# Side-chain swaps in a minibinder against CcmA

The target is the cytochrome c biogenesis ATP-binding export protein CcmA from Pseudomonadota.

Target sequence: MPPAQLLVDNLECQRGDRVLFSGLNFQVEAGQLLLVEGENGAGKTSLLRLLCGLSRPAAGEVRWRGENIARHRAQFHNDMAYFGHHGGVKLELTALENLVAASALRRHVTVIEMEEALYQVGLGGFEDIPGRRLSAGQKQRLALARLLLSQATLWIMDEPFTALDVDGIALVGGLLERHAANGGLAVLTSHQPVELKTDLHRLRLG

Starting binder sequence: SNYGKNPKVFLEGFLAGEDEDVLREEVLKEQKTPDDLFEFFKFIVEKFPMTDENMEKLLEFFEKTLYRLEEILKEEAKQ

Folding the sequences together gives this model.
């Protein structure tokens, strides 16, 4: 299997008639974390969508493990996971039911695995609590449990530190450090300072 | 209908030429955040081979649907 690498080659992004960025080049190797910085409107969210294969670039390409993601979508999507700001919690389902629903479309995940994931993100004992009763930070922790259960090599994370207390920030940071230590990759955005023990690469848009 | 709940049912309808506005409405009834929508689309792309032409149409549909979702979320944030 080719080594895990995200390569962005001469990438251009447009929204309507406006070019958000062009000529963008960078790469992320196994074990590296990349922080995407820039002002609101600089194209951070649009970049993440391109990296997820959900938008087509106006020019250039994104490669995963040496292959253009546009030509290898199924393999790419099996190897990556997206994490958004609010985490995608279904408010009418319990925490455990949220994990069941997320897992049902992908692979068999045992209740033990789901309970372990909830414990790892600090939601032990919240298995039966409806999503609508979880705090914003707890909803984000639930989305982190979904991310862990995905077993994805590449994490693409939009504002993963937003709305977290000190303990939540430490949790996300620790998860990122462990992911990188195990050869994983991540691309993340943040509007607040990020301090990690693992080297954090930086990309400035705009 | 199951268009918003079941990616296989959604894709069958989409490829059969169902009204895209109906499909979008049903998807957004169930997929309430960008994360939900990304996972729904990701599953489709991961599990169901399709022609380049159909992939192009699907990407356009989901890009427009994500734009519509962002509008809905902005309106809700004002309330």
């Amino acid at each position: 299997m080719p080594p895990a690498q995200l390569l962005v080659d001469n990438l251009e992004c447009q929204r309507g008639d406006r070019v958000l960025f062009s000529g963008l080049n960078f790469q992320v190797e196994a074990g590296q974390l990349l922080l995407v910085e820039g002002e609101n409107g600089a194209g951070k969210t649009s970049l993440l969508r391109l990296l997820c294969g959900l938008s087509r670039p106006a020019a250039g390409e994104v490669r995963w493990r040496g292959e253009n993601i546009a030509r290898h979508r199924a393999q790419f999507h099996n190897d990556m996971a997206y994490f958004g700001h609010h985490g995608g919690v279904k408010l009418e389902l319990t925490a455990l039911e949220n994990l069941v629903a997320a897992s049902a479309l992908r692979r068999h995940v045992t209740v033990i695995e789901m309970e372990e994931a909830l414990y790892q993100v600090g939601l032990g004992g919240f298995e039966d609590i409806p999503g609508r009763r979880l705090s914003a930070g707890q909803k984000q922790r639930l989305a982190l449990a979904r991310l862990l259960l995905s077993q994805a090599t590449l994490w693409i994370m939009d504002e993963p530190f937003t709305a977290l207390d000190v303990d939540g920030i430490a949790l996300v940071g620790g998860l990122l450090e462990r992911h990188a230590a195990n050869g994983g990759l991540a691309v993340l955005t943040s509007h607040q300072p990020v301090e990690l023990k693992t080297d954090l690469h930086r990309l400035r848009l705009g | 209908s199951n268009y918003g709940k079941n990616p296989k049912v959604f894709l069958e309808g989409f490829l059969a030429g169902e009204d895209e506005d109906v499909l979008r409405e049903e998807v957004l009834k169930e997929q309430k955040t960008p994360d939900d929508l990304f996972e729904f689309f990701k599953f489709i792309v991961e599990k169901f081979p399709m022609t380049d032409e159909n992939m192009e149409k699907l990407l356009e549909f989901f890009e427009k649907t994500l734009y519509r979702l962002e509008e809905i979320l902005k309106e809700e944030a004002k309330q």

All structures and binding effects described here are predicted by computation, and none has been measured.

## 1. Mutant E70R

The swap E70R, in binder helix 4, is predicted to weaken binding. Glu70 forms salt bridges with the target's Arg15 and Arg49, whereas the mutant cannot be placed reliably. An arginine here probably turns attraction into repulsion.

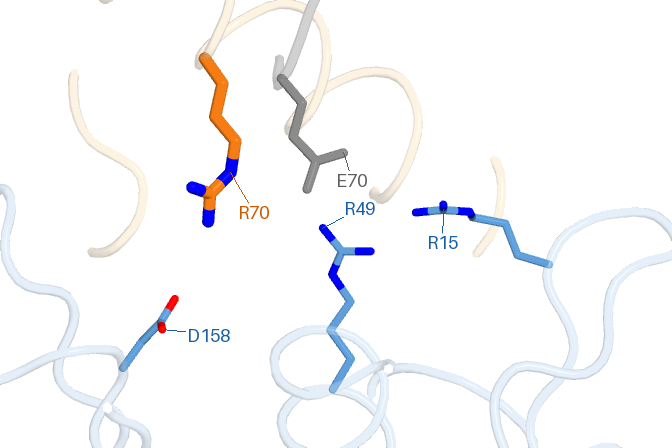
E70R near target Arg15, Arg49 and Asp158, with the old side chain gray, the new one orange and target residues blue. Only one of the repeated predictions is pictured each time, with dashes for its possible hydrogen bonds; the description keeps to bonds found in a majority of the models.

## 2. Mutant V45M, K47D, E56Y

Together, V45M, K47D and E56Y come out behind in the prediction. In the parent sequence, Val45 rests against target Arg73 and His77, Lys47 grazes Leu105 and Arg106, and Glu56 pairs with Arg56. No dependable complex emerges, and no single swap can be blamed.

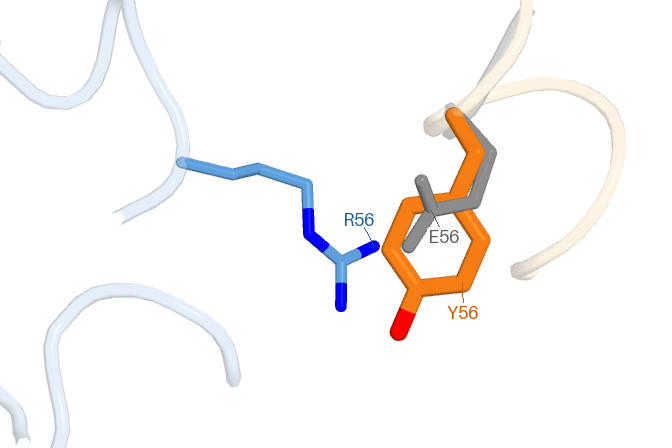
E56Y beside target Arg56, with the mutant laid onto the parent's pose.

## 3. Mutant D36S

The predicted effect of D36S, in helix 3, is negative. Asp36 only skims target Gly88, Lys90 and Arg146, yet serine leaves the binder's placement uncertain. The carboxylate may contribute a longer-range attraction to the basic residues.

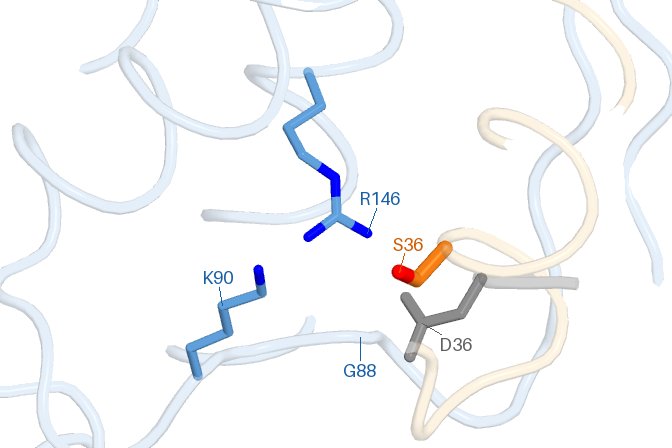
D36S with target Gly88, Lys90 and Arg146.

## 4. Mutant E56W

With E56W, in helix 4, predicted binding is essentially unchanged, and the starting design remains the parent sequence. Tryptophan gives up the salt bridge to target Arg56 but still lies against it, so aromatic packing may compensate for the lost charge pair.

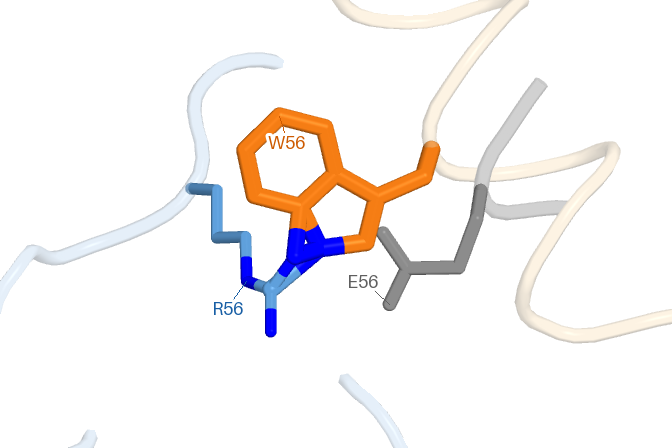
E56W next to target Arg56.

## 5. Mutant F43I, E60D

The modelled interface improves with F43I and E60D, and both enter the parent sequence. Ile43, in helix 3, touches target Leu105 as phenylalanine did, while neither acid at position 60 makes a lasting target contact. The binder's Phe38 gains packing against target His77 and Met80, perhaps because helix 3 settles differently, but the swaps' contributions cannot be separated.

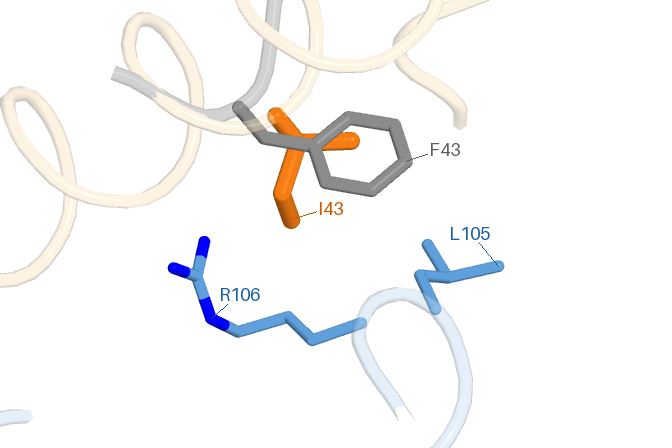
F43I with target Leu105 and Arg106.

## 6. Mutant E56R

E56R is inferior by the score. It removes the acid that pairs with target Arg56, and no convincing bound arrangement is found. Since neutral tryptophan is tolerated here, repulsion between arginines is a likelier cause than the missing salt bridge alone.

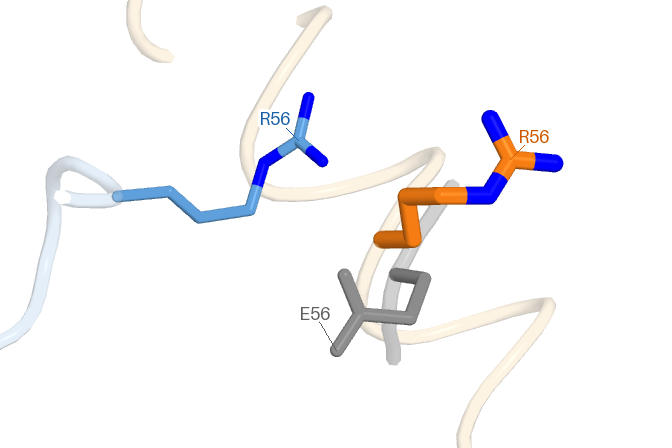
E56R beside target Arg56.

## 7. Mutant L59V

L59V, in helix 4, is predicted to strengthen binding and is carried forward. Leu59 contacts target Arg73 in the current parent sequence, whereas valine touches both Arg73 and Arg56. The shorter, branched side chain may fit more snugly against their aliphatic stems.

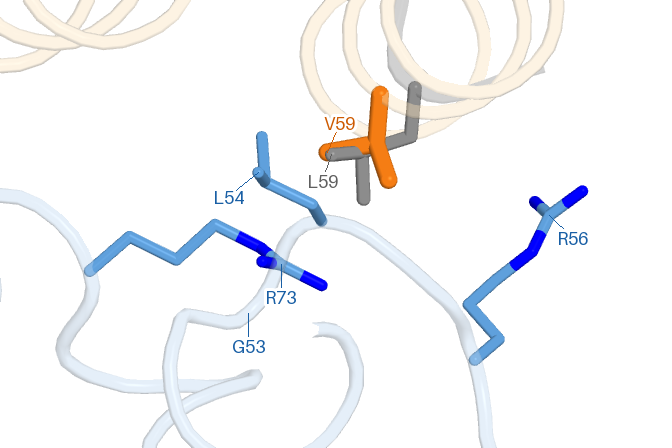
L59V among target Gly53, Leu54, Arg56 and Arg73.

## 8. Mutant M55G

M55G comes out ahead in the prediction and joins the parent sequence. Glycine loses most of methionine's contact with target Arg73, but the binder's Glu56 gains a salt bridge to that arginine, and Val59 reaches target Ser55. Glycine usually destabilizes helices, so the room it frees on helix 4 may outweigh that cost.

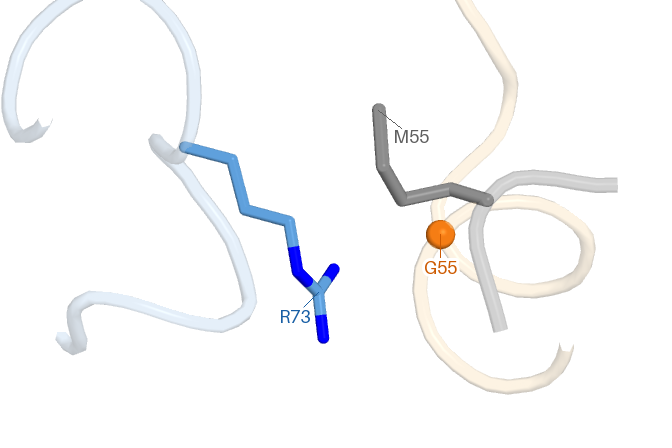
M55G next to target Arg73.

## 9. Mutant P7L, E39D

With P7L and E39D, the modelled interface deteriorates. Leucine in helix 1 loses proline's contact with target Leu105. In helix 3, the shorter Asp39 forfeits a salt bridge to target Arg106 and merely brushes Arg146. Binder Asp35 and Phe38 also lose packing against target Tyr82 and His77, respectively. Either swap could be responsible.

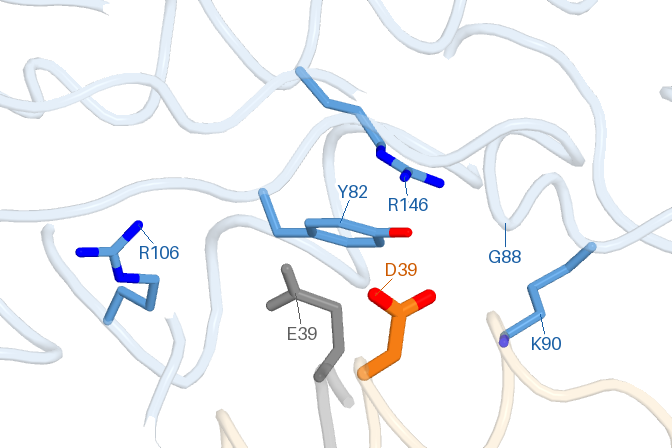
E39D with target Tyr82, Gly88, Lys90, Arg106 and Arg146.

## 10. Mutant F38R

F38R, in helix 3, is predicted to weaken binding greatly. Phe38 nestles among target Cys52, Leu54, His77, Met80 and Tyr82, and the mutant has no reliable docked position. This largely nonpolar patch presumably suits an aromatic ring much better than a buried charge.

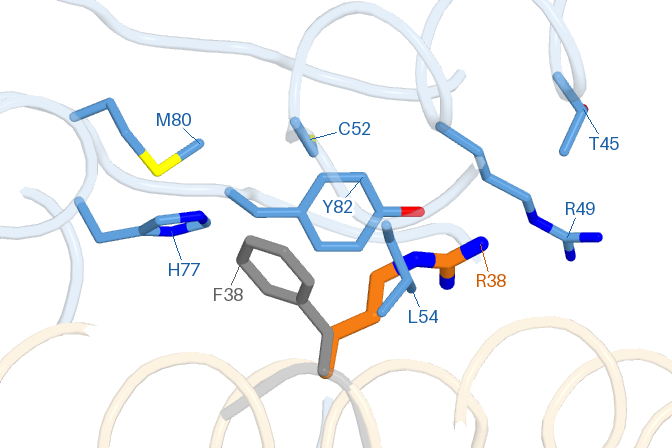
F38R laid onto the parent's pose, with target residues including Cys52, Leu54, His77, Met80 and Tyr82.

## 11. Mutant E46L, Y67D

The pair E46L and Y67D is superior by the score, and both are retained. Leu46, in helix 3, trades a salt bridge with target Arg106 for contact with Ala74, keeping His77 and Asn78. In helix 4, Asp67 replaces tyrosine's packing against target Arg15 with salt bridges to Arg15 and Arg49. Either gain might offset the loss of the bridge between binder Glu56 and target Arg73.

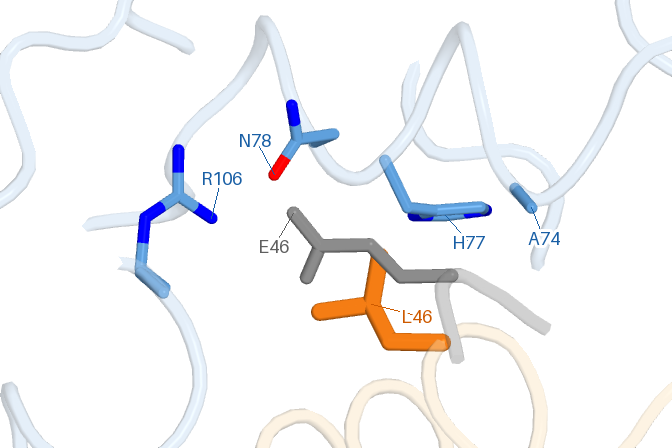
E46L with target Ala74, His77, Asn78 and Arg106.

## 12. Mutant L46T, E63W

Combining L46T and E63W has a negative predicted effect. Thr46 no longer reaches target Ala74. Trp63, in helix 4, lies against target Arg15, Arg49 and Ser55, but lacks glutamate's salt bridge to Arg15 and hydrogen bond to Ser55. Binder Pro34, Lys47 and Val59 lose contacts too, and the added bulk apparently cannot repay these combined losses.

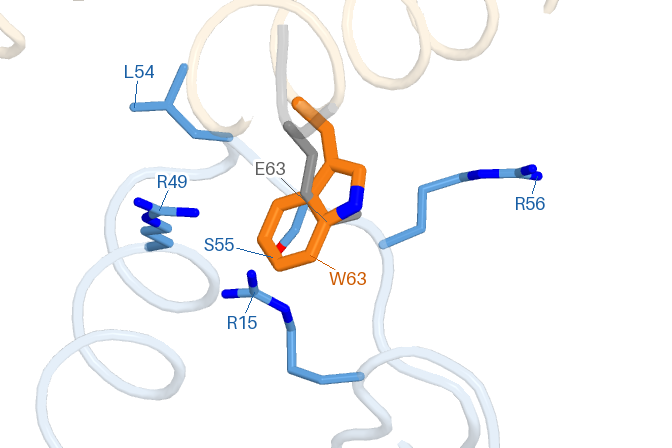
E63W among target Arg15, Arg49, Leu54, Ser55 and Arg56.

## 13. Mutant G55W, D67Q, E70Y

The helix 4 swaps G55W, D67Q and E70Y come out far behind in the prediction. Trp55 leans on target Arg73, which also gains interactions with binder Met50 and Asp52. Gln67 and Tyr70 still meet target Arg49, through a hydrogen bond and packing respectively, but their positions lose all salt bridges. Removing acids from this basic patch is a plausible cause, although no swap is tested alone.

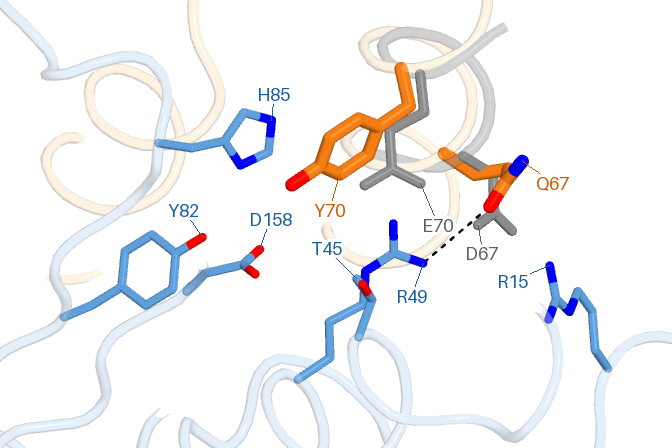
E70Y and D67Q with target residues including Arg15 and Arg49.

## 14. Mutant D36L

The modelled interface deteriorates sharply with D36L. Asp36 makes only glancing contact with target Gly88, yet the mutant yields no trustworthy complex. Direct contacts do not explain so large an effect.

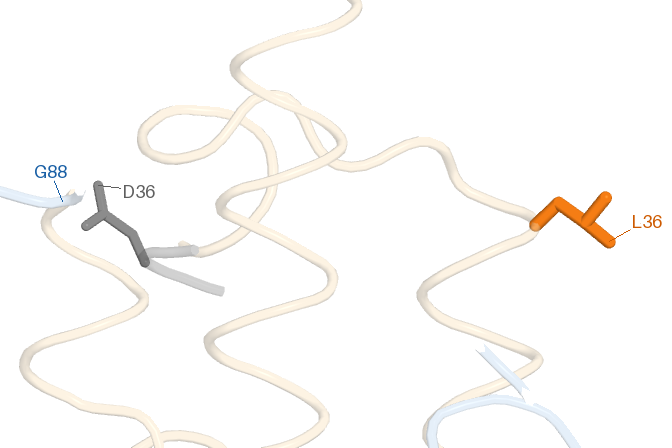
D36L near target Gly88, with the mutant laid onto the parent's pose.

## 15. Mutant D36N

D36N is inferior to the parent sequence by the score. Asparagine sits against target Gly88 and hydrogen-bonds to its backbone, so lost contact is no explanation. Serine, leucine and asparagine all remove the negative charge, which suggests that the charge itself matters.

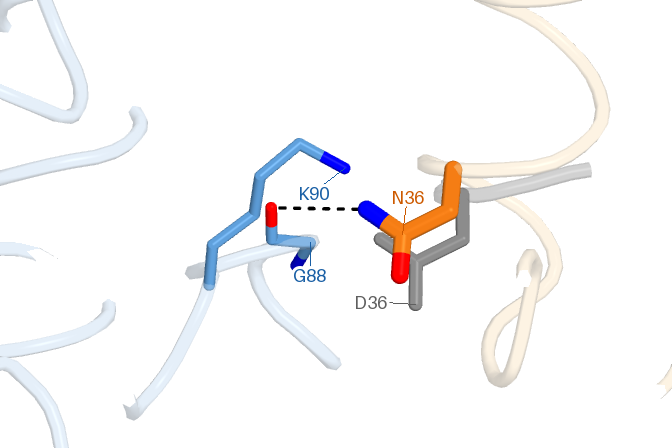
D36N with target Gly88 and Lys90.

## 16. Mutant K42V, K47N, E56D

K42V, K47N and E56D together are predicted to strengthen binding, and all are kept. Lys42, in helix 3, hydrogen-bonds to the backbone of target His77 and Met80 but sits near the like-charged Arg106. Valine instead meets target Leu54 and Tyr82. Asn47 largely withdraws from target Leu105, and Asp56 pairs with target Arg73 rather than Arg56.

The binder also shifts. Its Phe38 gains target Arg49 and its Glu39 gains Tyr82, while its Pro34 leaves His86. Binder Asp35 loses target Tyr82 and Gly84 and lies near the like-charged Asp158. Nonpolar packing and relief of repulsion at position 42 may help, but the credit cannot be divided among the swaps.

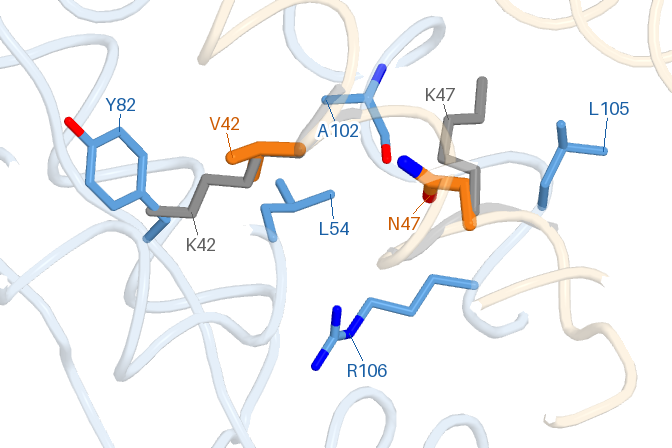
K42V and K47N with target Leu54, Tyr82, Ala102, Leu105 and Arg106, the old binder laid onto the new pose.

## What the predictions favor

Mutant 16 is the best design overall, with a confidently modelled interface and a predicted standing far above the start. It carries K42V, F43I, E46L, K47N, M55G, E56D, L59V, E60D and Y67D.

Final binder sequence: SNYGKNPKVFLEGFLAGEDEDVLREEVLKEQKTPDDLFEFFVIIVLNFPMTDENGDKLVDFFEKTLDRLEEILKEEAKQ

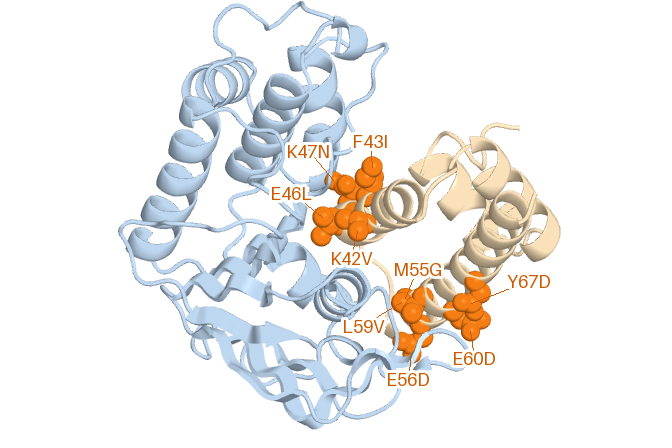
The final complex, with the target pale blue, the binder pale orange and side chains that differ from the start as orange spheres.

The predictions favor a nonpolar center. Binder Phe38, Phe41, Val42, Val45, Val59 and Phe62 gather around target Leu54, while binder Leu46 covers His77, Met80 and Ala81. Single swaps support phenylalanine over arginine at 38, valine over leucine at 59 and glycine over methionine at 55. Support for Val42 and Leu46 comes only from combined swaps.

Around this center, the models favor acids facing the target's arginines: binder Asp56 pairs with Arg73, Glu63 with Arg56, and Asp67 and Glu70 with Arg15. They also prefer aspartate at binder position 36, despite its scant contact. The changes to avoid, by these predictions, are positive charge at 38, 56 or 70, a neutral residue at 36 and, less certainly, replacing the acids at 63, 67 and 70 with uncharged side chains.